Mutating a minibinder against a cysteine desulfurase

The target is a cysteine desulfurase from Spirochaetota: MQTTGYFDHAATTFPSAKALERYRAVALEYWANPSTKYPEGQKSHAYLEAMRASIAKSLNVRPNHIIFTGGATEANDIVFQSLLLRLSPGEVIISGIEHSSIIQQQRALEQAGWKIIMLRAPRGFVNPEDLRKALTPKTRLVSIMSLNNAIGTLQEIPALVRIVREFEKTTGRAIHFHTDATQQLGKLPIDLLSWDVDSASFGAHKFHGPKGVGFLYNTSEGIENLSKGGGQEGGLRGGTENLAGIASMEAALVEALANRKRVTEHVARLNDLFRQTLESHATILTPKEHSSRYIITVSTALPAEVMVRMLIERGFSVSAGSACSSNARAKGVRILEMMEIAPEHRGGAIRISFSDSNTEEETVSLARAINTIAKESP

The starting binder, of 67 residues: VDFDNLTPIEAAAFALLRRLRAAPPEEQAPFRDRIFEALERLKAEGDIDSYYYLRDGYRRILAAKDR

Folding the sequences together gives this model.
Amino acid sequence: MQTTGYFDHAATTFPSAKALERYRAVALEYWANPSTKYPEGQKSHAYLEAMRASIAKSLNVRPNHIIFTGGATEANDIVFQSLLLRLSPGEVIISGIEHSSIIQQQRALEQAGWKIIMLRAPRGFVNPEDLRKALTPKTRLVSIMSLNNAIGTLQEIPALVRIVREFEKTTGRAIHFHTDATQQLGKLPIDLLSWDVDSASFGAHKFHGPKGVGFLYNTSEGIENLSKGGGQEGGLRGGTENLAGIASMEAALVEALANRKRVTEHVARLNDLFRQTLESHATILTPKEHSSRYIITVSTALPAEVMVRMLIERGFSVSAGSACSSNARAKGVRILEMMEIAPEHRGGAIRISFSDSNTEEETVSLARAINTIAKESP
Amino acid sequence: VDFDNLTPIEAAAFALLRRLRAAPPEEQAPFRDRIFEALERLKAEGDIDSYYYLRDGYRRILAAKDR
Repeated sequence: MQTTGYFDHAATTFPSAKALERYRAVALEYWANPSTKYPEGQKSHAYLEAMRASIAKSLNVRPNHIIFTGGATEANDIVFQSLLLRLSPGEVIISGIEHSSIIQQQRALEQAGWKIIMLRAPRGFVNPEDLRKALTPKTRLVSIMSLNNAIGTLQEIPALVRIVREFEKTTGRAIHFHTDATQQLGKLPIDLLSWDVDSASFGAHKFHGPKGVGFLYNTSEGIENLSKGGGQEGGLRGGTENLAGIASMEAALVEALANRKRVTEHVARLNDLFRQTLESHATILTPKEHSSRYIITVSTALPAEVMVRMLIERGFSVSAGSACSSNARAKGVRILEMMEIAPEHRGGAIRISFSDSNTEEETVSLARAINTIAKESP
Repeated sequence: VDFDNLTPIEAAAFALLRRLRAAPPEEQAPFRDRIFEALERLKAEGDIDSYYYLRDGYRRILAAKDR
């Protein structure tokens, strides 16, 4: 599959041929509602559970930990909105660099009496001591994304979880640790068992699966979904299951994991080549260490939306850093402020993101286009 | 809990969790230490089913306490 000039793979990927083939085949063969007792439904149900088991095996977790959703946003919603059912509000700690699907949870929770503590993330990294200082006996949820979509930084999730688990020993009370791992699955190693998180969210369209499907990894019995249904997904996500989409997601995941090392080596070469070709009129914001090779965010003197439009005219598609997952420029600049990025670099940030379909030639061409635009603009 | 469906290792984990739940707070630390040692052993052995049975059971005990 060719994506000539497309460098916005952190926003979405096109589905793989194997994922599309699986979608069609399953839609035709397993069309009956999995919840019914007649043979067609029992066949669909058995296949659904086989898909759950396969995904669980790929992640080295239990099948009952996998909750299918309409995407990572719904997975995040299940976790955060469950707090609205609590009779006694408490405290929630989030990183200040979370995806908008988590940042936007604040208003409803605060109106319900919850206190939200937002951690700064200098250069894209949560300071473990800031997490430790923010914990109180009222803390019920900590949510820190594993790989940041705006700048590509990778948190040491096991270390952050250990801080929370040590605090739990002093209070004798559980704290739910959630991680949005949407950017990491299929690209960098994930070890949910060793991470010891209570939940994690994923979306298939980030690893060449279809849009509109994802899953929540959840080990906690304390999660309850506001949107009740007919008992699907153990009562955590209602509605008739999207079996063709789930099967397509499973095919994409298996393929992505099988190719992960080869694709990562290719993308690492693209990353190095981009960094080597880029000139001093652009400042690389993504750290060289402890970051995804799949994401590079750079800043120039031009407003990000101007650079993006000028790159479109040259056949390149990238994201403005200020609007990585939303159209709100102010929200994107605020995320870079939470990273303590220098003020002069916040307005001109653009995100470049790679996949297997990118070539070295077009990567050099993109970097040269950025150089030319940045030099010719005061 | 369905005792007829537990593996021998899951039955041992259930017994350990039951002892933790019954212990007074001042006696709970040794049981937590035993649980954490067992979790590390099960993880090293690759027995994820028993690992999660014990881990999830332990976390359920913590979550049930509304102190």

All structures and binding effects here are computed estimates that experiments would have to confirm.

The target site is rich in charge. Its acidic Glu168, Asp196, Asp198 and Glu221 lie among basic residues including Arg62, Arg162, Arg165, Lys169 and Arg173, while Ala174 and Leu193 offer some nonpolar surface. The starting binder meets it mainly through helix 3, with some help from helix 2. Each design is made from, and compared with, the best one so far, called the parent.

1. D49S+R55M+D56R — predicted call: far worse. In the parent, Arg55 forms salt bridges with target Asp196 and Asp198, Asp49 pairs with target Arg62, and Asp56 hydrogen-bonds to target His65. Serine and methionine cannot supply those charges, and the new arginine reverses another. The variant has no reliable modelled placement, so lost charge pairing is only a plausible explanation.

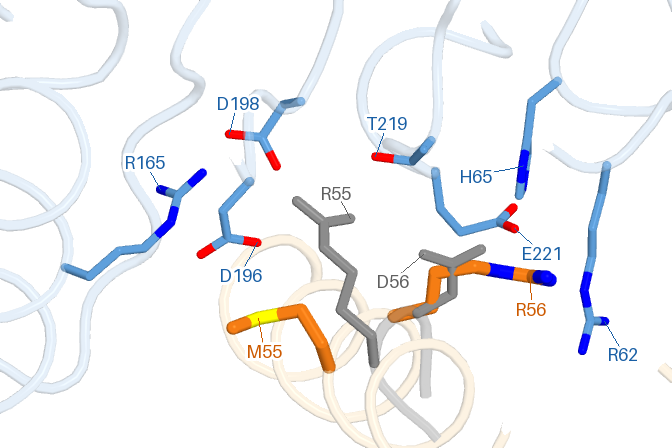
R55M and D56R near target Arg62, His65, Asp196 and Asp198, with old side chains gray, new ones orange and target residues blue. Throughout, dashed lines are the polar contacts of just the one model drawn; some don't hold up in repeat predictions, and the text doesn't count them.

2. The R59W+A63N+K65E design is assessed next, and its predicted binding is much weaker than the parent's. Binder Arg59 bridges target Glu168 and Asp198 and hydrogen-bonds to the backbone of target Ile175, whereas binder Ala63 and Lys65 only graze the surface. No dependable complex emerges. Replacing that arginine with a bulky neutral ring is the natural suspect, though the three mutations are not separated.

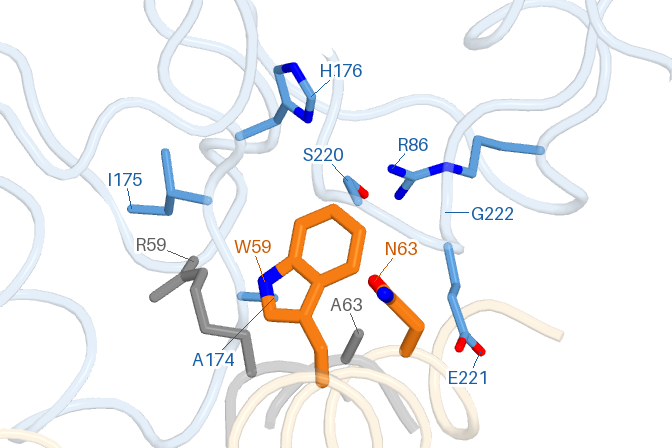
R59W and A63N with target Ala174, Ile175 and Glu221.

3. With I48E+R55G+R59I, binding is expected to decrease sharply relative to the parent. Both arginines that reach target Asp198 disappear, and binder Ile48, which rests against target Asn60, Val61 and Leu193, becomes charged. Glycine also tends to destabilize helices. Any of these could explain why the binder finds no convincing position.

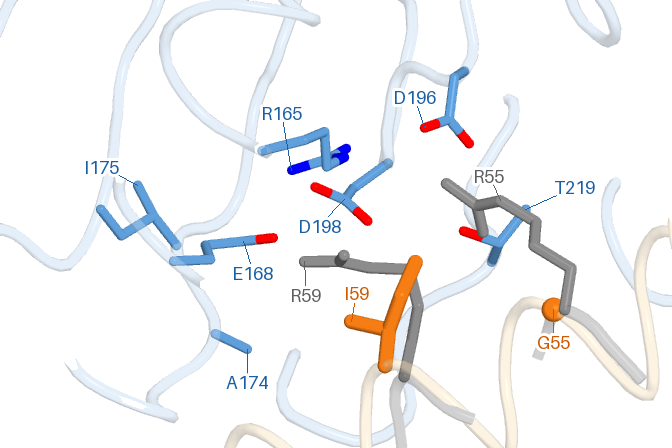
R59I and R55G laid onto the parent's pose, with target Glu168, Asp196 and Asp198.

4. Predicted binding after R55Y+R59Q+R67Q: reduced. The binder now sits differently, with Tyr55 against target Leu302, Met310, Glu376 and Ser377, and Gln59 against target Met310. Binder position 67 makes no lasting contact before or after. The new contacts belong to another surface, which suggests that Arg55 and Arg59 help specify the original acidic site.

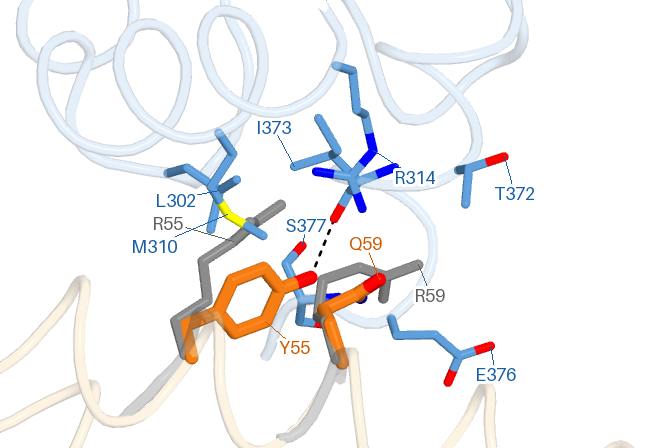
R55Y and R59Q with target Leu302, Met310, Glu376 and Ser377, the parent laid onto the new pose.

5. Y51R+R60V+A63R in the binder: likely a far poorer binder than the parent, by prediction. The mutations remove the ring that Tyr51 lays on target Leu193 and the salt bridge from Arg60 to target Glu221, and put a long cation near target Ala174. The two losses may matter, but without a trustworthy structure the contribution of each mutation is unknown.

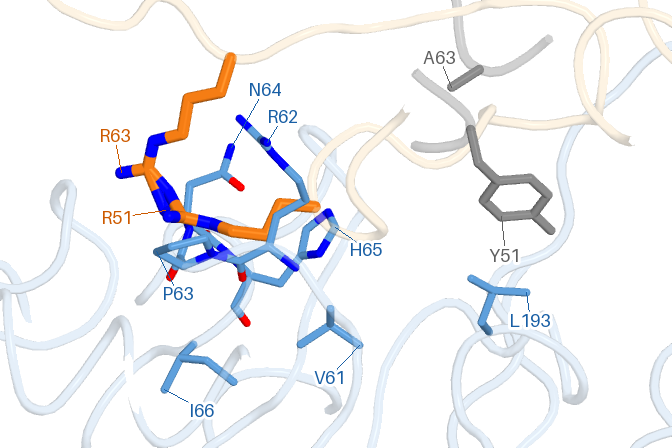
Y51R and A63R laid onto the parent's pose, with target Val61, Arg62, His65 and Leu193.

6. After Y51W+R59W+A63W, the binder is predicted to bind much more loosely. Three large rings arrive on helix 3, where the parent faces target Leu193, Glu168 and Ala174, and no clear binding mode results. As in design 2, the binder gives up Arg59 and its salt bridges, a plausible shared cause. Crowding could add to it.

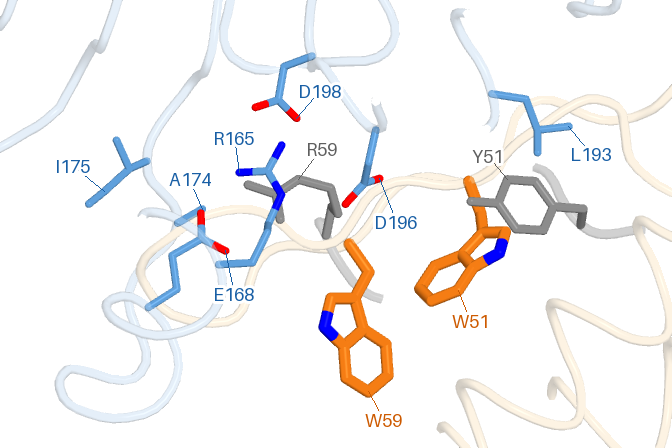
R59W and Y51W laid onto the parent's pose, with target Glu168, Leu193, Asp196 and Asp198.

7. Y51K+R60K+R67Y — computed call: far worse. Binder Lys51 offers no ring to target Leu193. Binder Lys60 keeps the charge that pairs with target Glu221, but lysine is shorter than arginine and offers fewer hydrogen bonds. The parent's Arg67 has no stable contact to lose. The variant's placement is uncertain, so these explanations remain inferences.

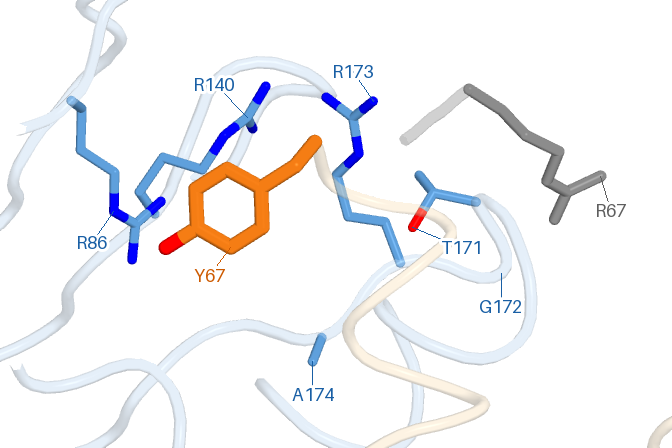
R67Y laid onto the parent's pose, with target Arg86, Arg140 and Arg173.

8. For F36W+K65I+D66N, modelled binding is weaker than that of the parent. Binder Trp36 extends phenylalanine's contact with target Lys169 to Arg165 and Glu166, and binder Ile65 settles against target Arg173. Binder Asn66 touches target Arg140 and hydrogen-bonds to the Ala174 backbone, but lacks aspartate's salt bridge to target Arg173. That lost charge may outweigh the added packing.

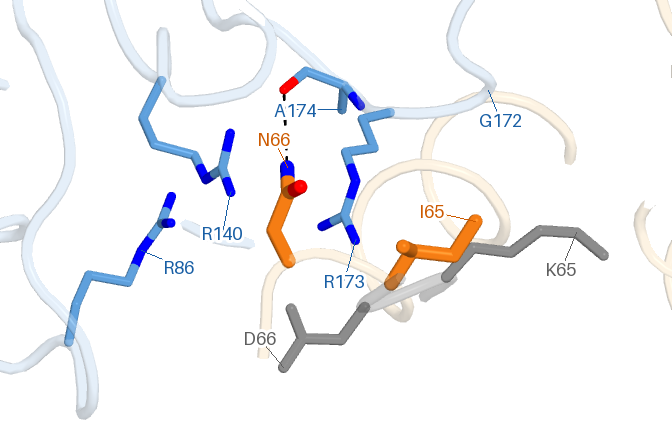
D66N and K65I with target Arg140, Arg173 and Ala174.

9. Once I48Y+D56N+R59M is introduced, binding is expected to fall far below the parent's. Binder Met59 is long and flexible like arginine, but cannot form salt bridges with target Glu168 and Asp198. The design also enlarges the residue beside target Leu193 and neutralizes the partner of target His65. It cannot be placed with confidence, but the result fits a need for more than length at position 59.

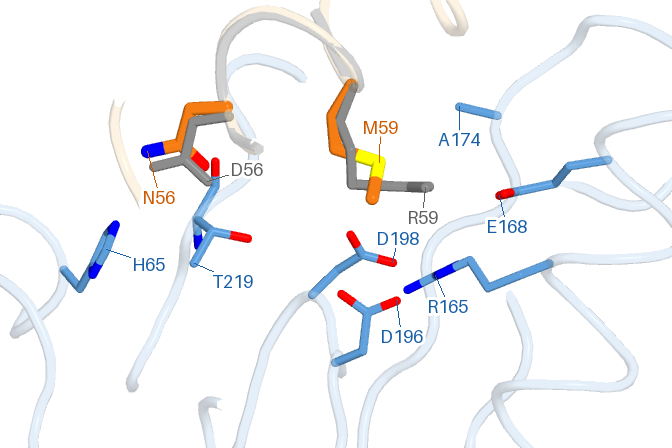
R59M and D56N laid onto the parent's pose, with target His65, Glu168 and Asp198.

10. Predicted binding after I48T+Y51W+A63R: improved. Binder Thr48 keeps only the contact with target Leu193, while the ring at 51 shifts from target Leu193 to Asp196. Where alanine merely brushes target Ala174, Arg63 lies against it and forms a salt bridge with target Glu221. Binder Arg32 also engages target Lys169 and Gly172, although binder Tyr52 loses its hydrogen bond to target Tyr217. Y51W and A63R each appear in an earlier losing design; they may be useful here because Arg59 and Arg60 remain. All three mutations pass into the new parent.

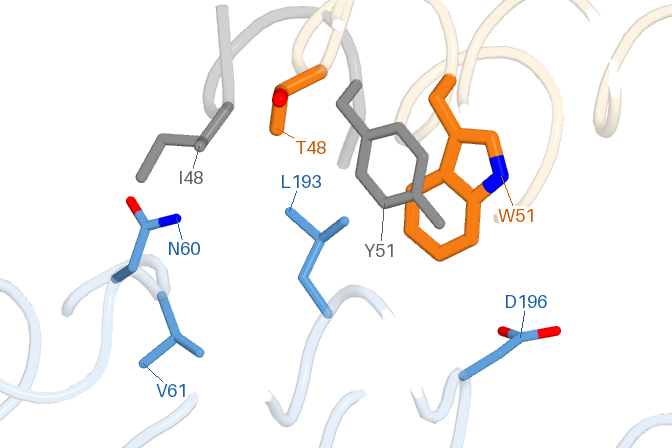
I48T and Y51W with target Asn60, Val61, Leu193 and Asp196.

11. D49N+R55H+D66Y in the binder: predicted to be a much poorer binder than the parent. Binder Asn49 lets go of target Arg62, and His55 hydrogen-bonds to target Asp196 in place of arginine's two salt bridges. In this parent, Asp66 pairs with target Arg86, Arg140 and Arg173, whereas tyrosine only leans on the first two. Losing charge pairs at three places probably costs more than binder Arg63 recovers through a new bridge to target Asp198.

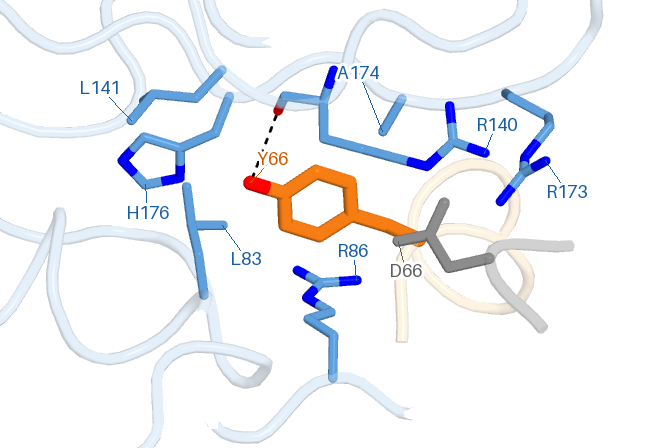
D66Y with target Arg86, Arg140 and Arg173.

12. After T48S+R55E+R59K, the binder is expected to hold far more loosely. In the parent's arrangement, Glu55 would face target Asp196 and Asp198 with a repelling charge. Binder Lys59 stays positive but may not reproduce arginine's hydrogen bonds, and Ser48 offers less surface to target Leu193. No reliable complex is available to check this, and the charge reversal prevents a separate verdict on lysine.

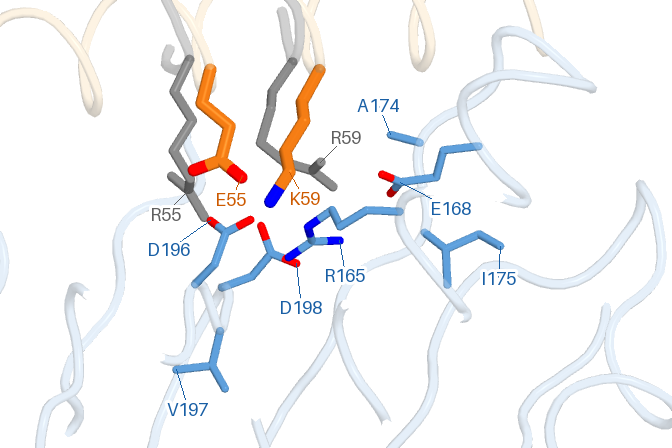
R55E and R59K laid onto the parent's pose, with target Glu168, Asp196 and Asp198.

13. D56E+L62Y+D66N — predicted call: worse. Binder Glu56 gains a hydrogen bond to the backbone of target Glu221 but brings two negative charges together. Binder Tyr62 keeps leucine's contacts with target Gly172 and Arg173 while losing those with Glu168 and Ala174. Binder Asn66 gives up the salt bridges to the target's arginine cluster. Together with designs 8 and 11, this suggests a preference for negative charge at 66.

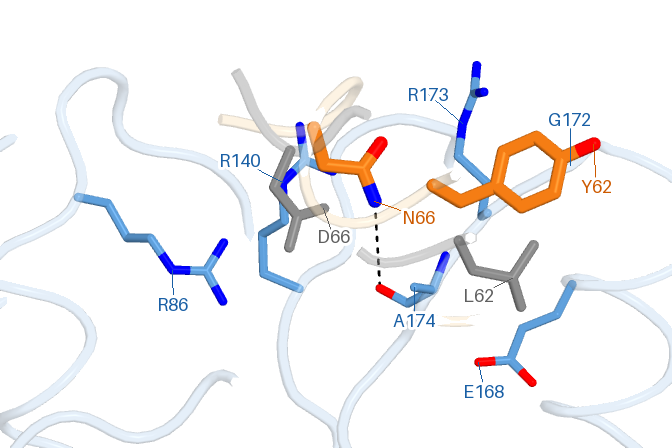
L62Y and D66N with target Arg86, Arg140, Gly172 and Arg173.

14. The design assessed here is L16A+K43R+K65N, and its computed binding is stronger than the parent's. Binder Lys43 hydrogen-bonds to the backbone of target Ser194; arginine instead rests on that residue and forms a salt bridge with target Asp196. Binder Asn65 trades contact with target Arg173 for a hydrogen bond to the Gly172 backbone. The new charge pair may help, while contacts cannot explain any effect of binder position 16, which has no steady partner on the target. This design becomes the parent.

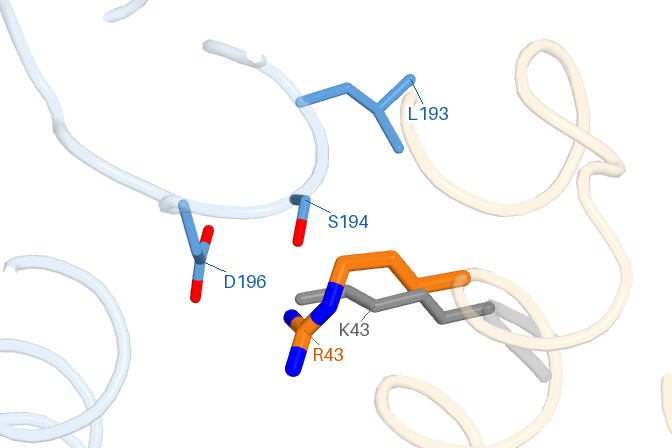
K43R with target Leu193, Ser194 and Asp196.

15. With A29L+D33E+E40D, binding is expected to increase relative to the parent. On helix 2, Leu29 just reaches target Lys169, and Glu33 lies against that lysine in place of aspartate's salt bridge. The shorter Asp40 keeps the bridge to target Arg162, while binder Arg43 loses touch with target Ser194. These contacts do not readily explain the gain. All three mutations are carried forward.

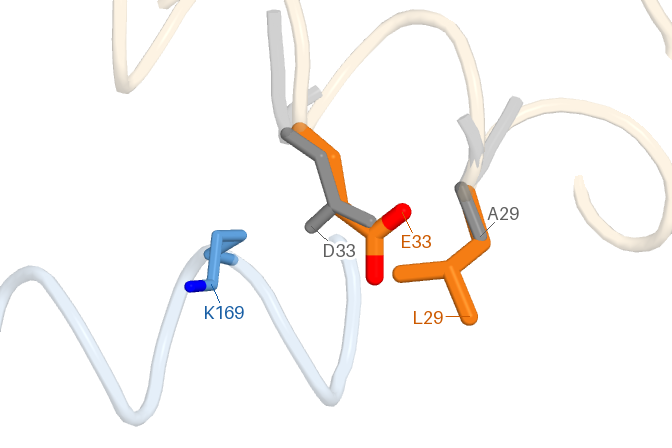
D33E and A29L with target Lys169.

16. Predicted binding after R32F+F36Q+D40E: reduced. Binder Phe32 still covers target Lys169 and Gly172 but cannot make arginine's hydrogen bonds to the backbone of target Lys169 and Thr170. Binder Gln36 hydrogen-bonds to the backbone of target Arg165, yet keeps only Lys169 from phenylalanine's broad packing. Binder Glu40 loses target Arg162, although glutamate makes that bridge in earlier parents, so positions 32 and 36 seem the likelier causes. The parent stays.

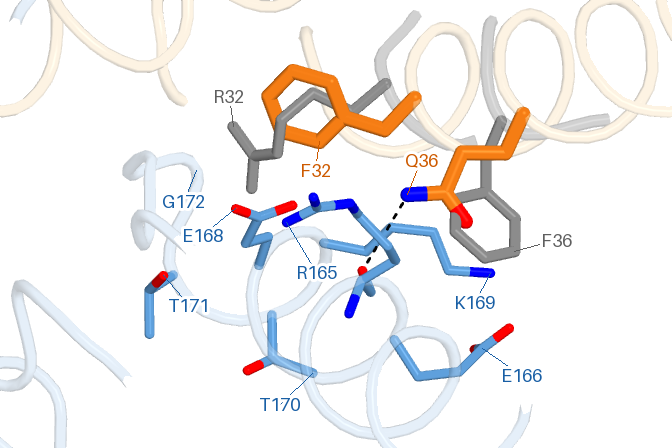
R32F and F36Q with target Arg165, Lys169, Thr170 and Gly172.

The best overall is design 15, predicted to bind far better than the start, with a confidently modelled interface. It carries L16A+A29L+D33E+E40D+K43R+I48T+Y51W+A63R+K65N.

Its sequence: VDFDNLTPIEAAAFAALRRLRAAPPEEQLPFRERIFEALDRLRAEGDTDSWYYLRDGYRRILRANDR

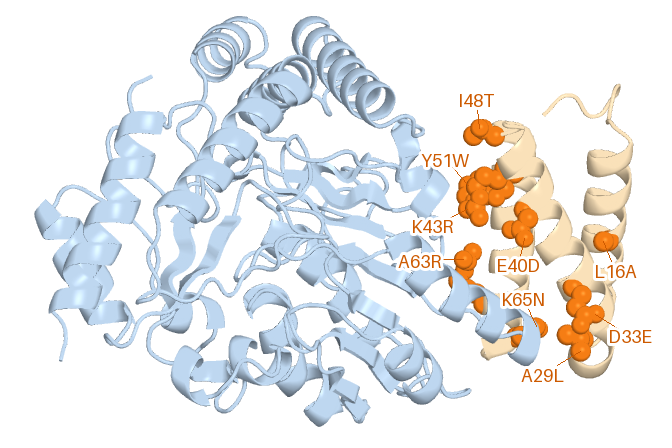
The final complex, with the target pale blue, the binder pale orange and side chains that differ from the start as orange spheres.

The predictions favor a binder that matches this target's charges patch by patch, although no mutation is tested alone. On helix 3, they favor Arg55 and Arg59 facing target Glu168, Asp196 and Asp198, and Arg60 and Arg63 facing target Glu221. Acidic residues flank these: Asp49 for target Arg62, and Asp66 for target Arg86, Arg140 and Arg173. Packing comes from binder Thr48 and the rings of Trp51 and Tyr52 around target Leu193, and from binder Leu62 on the target's Gly172 to Ala174 loop.

On helix 2, the predictions favor Arg32 for hydrogen bonds to the target backbone, Phe36 to lie across the target helix from Arg162 to Lys169, and an acid at 40 for target Arg162. They argue most consistently against replacing binder Arg55 or Arg59, and also against neutralizing Asp49 or Asp66 or swapping the ring at 51 for a cation. Larger side chains and added contacts are not expected to make up for losing the central charge pairs.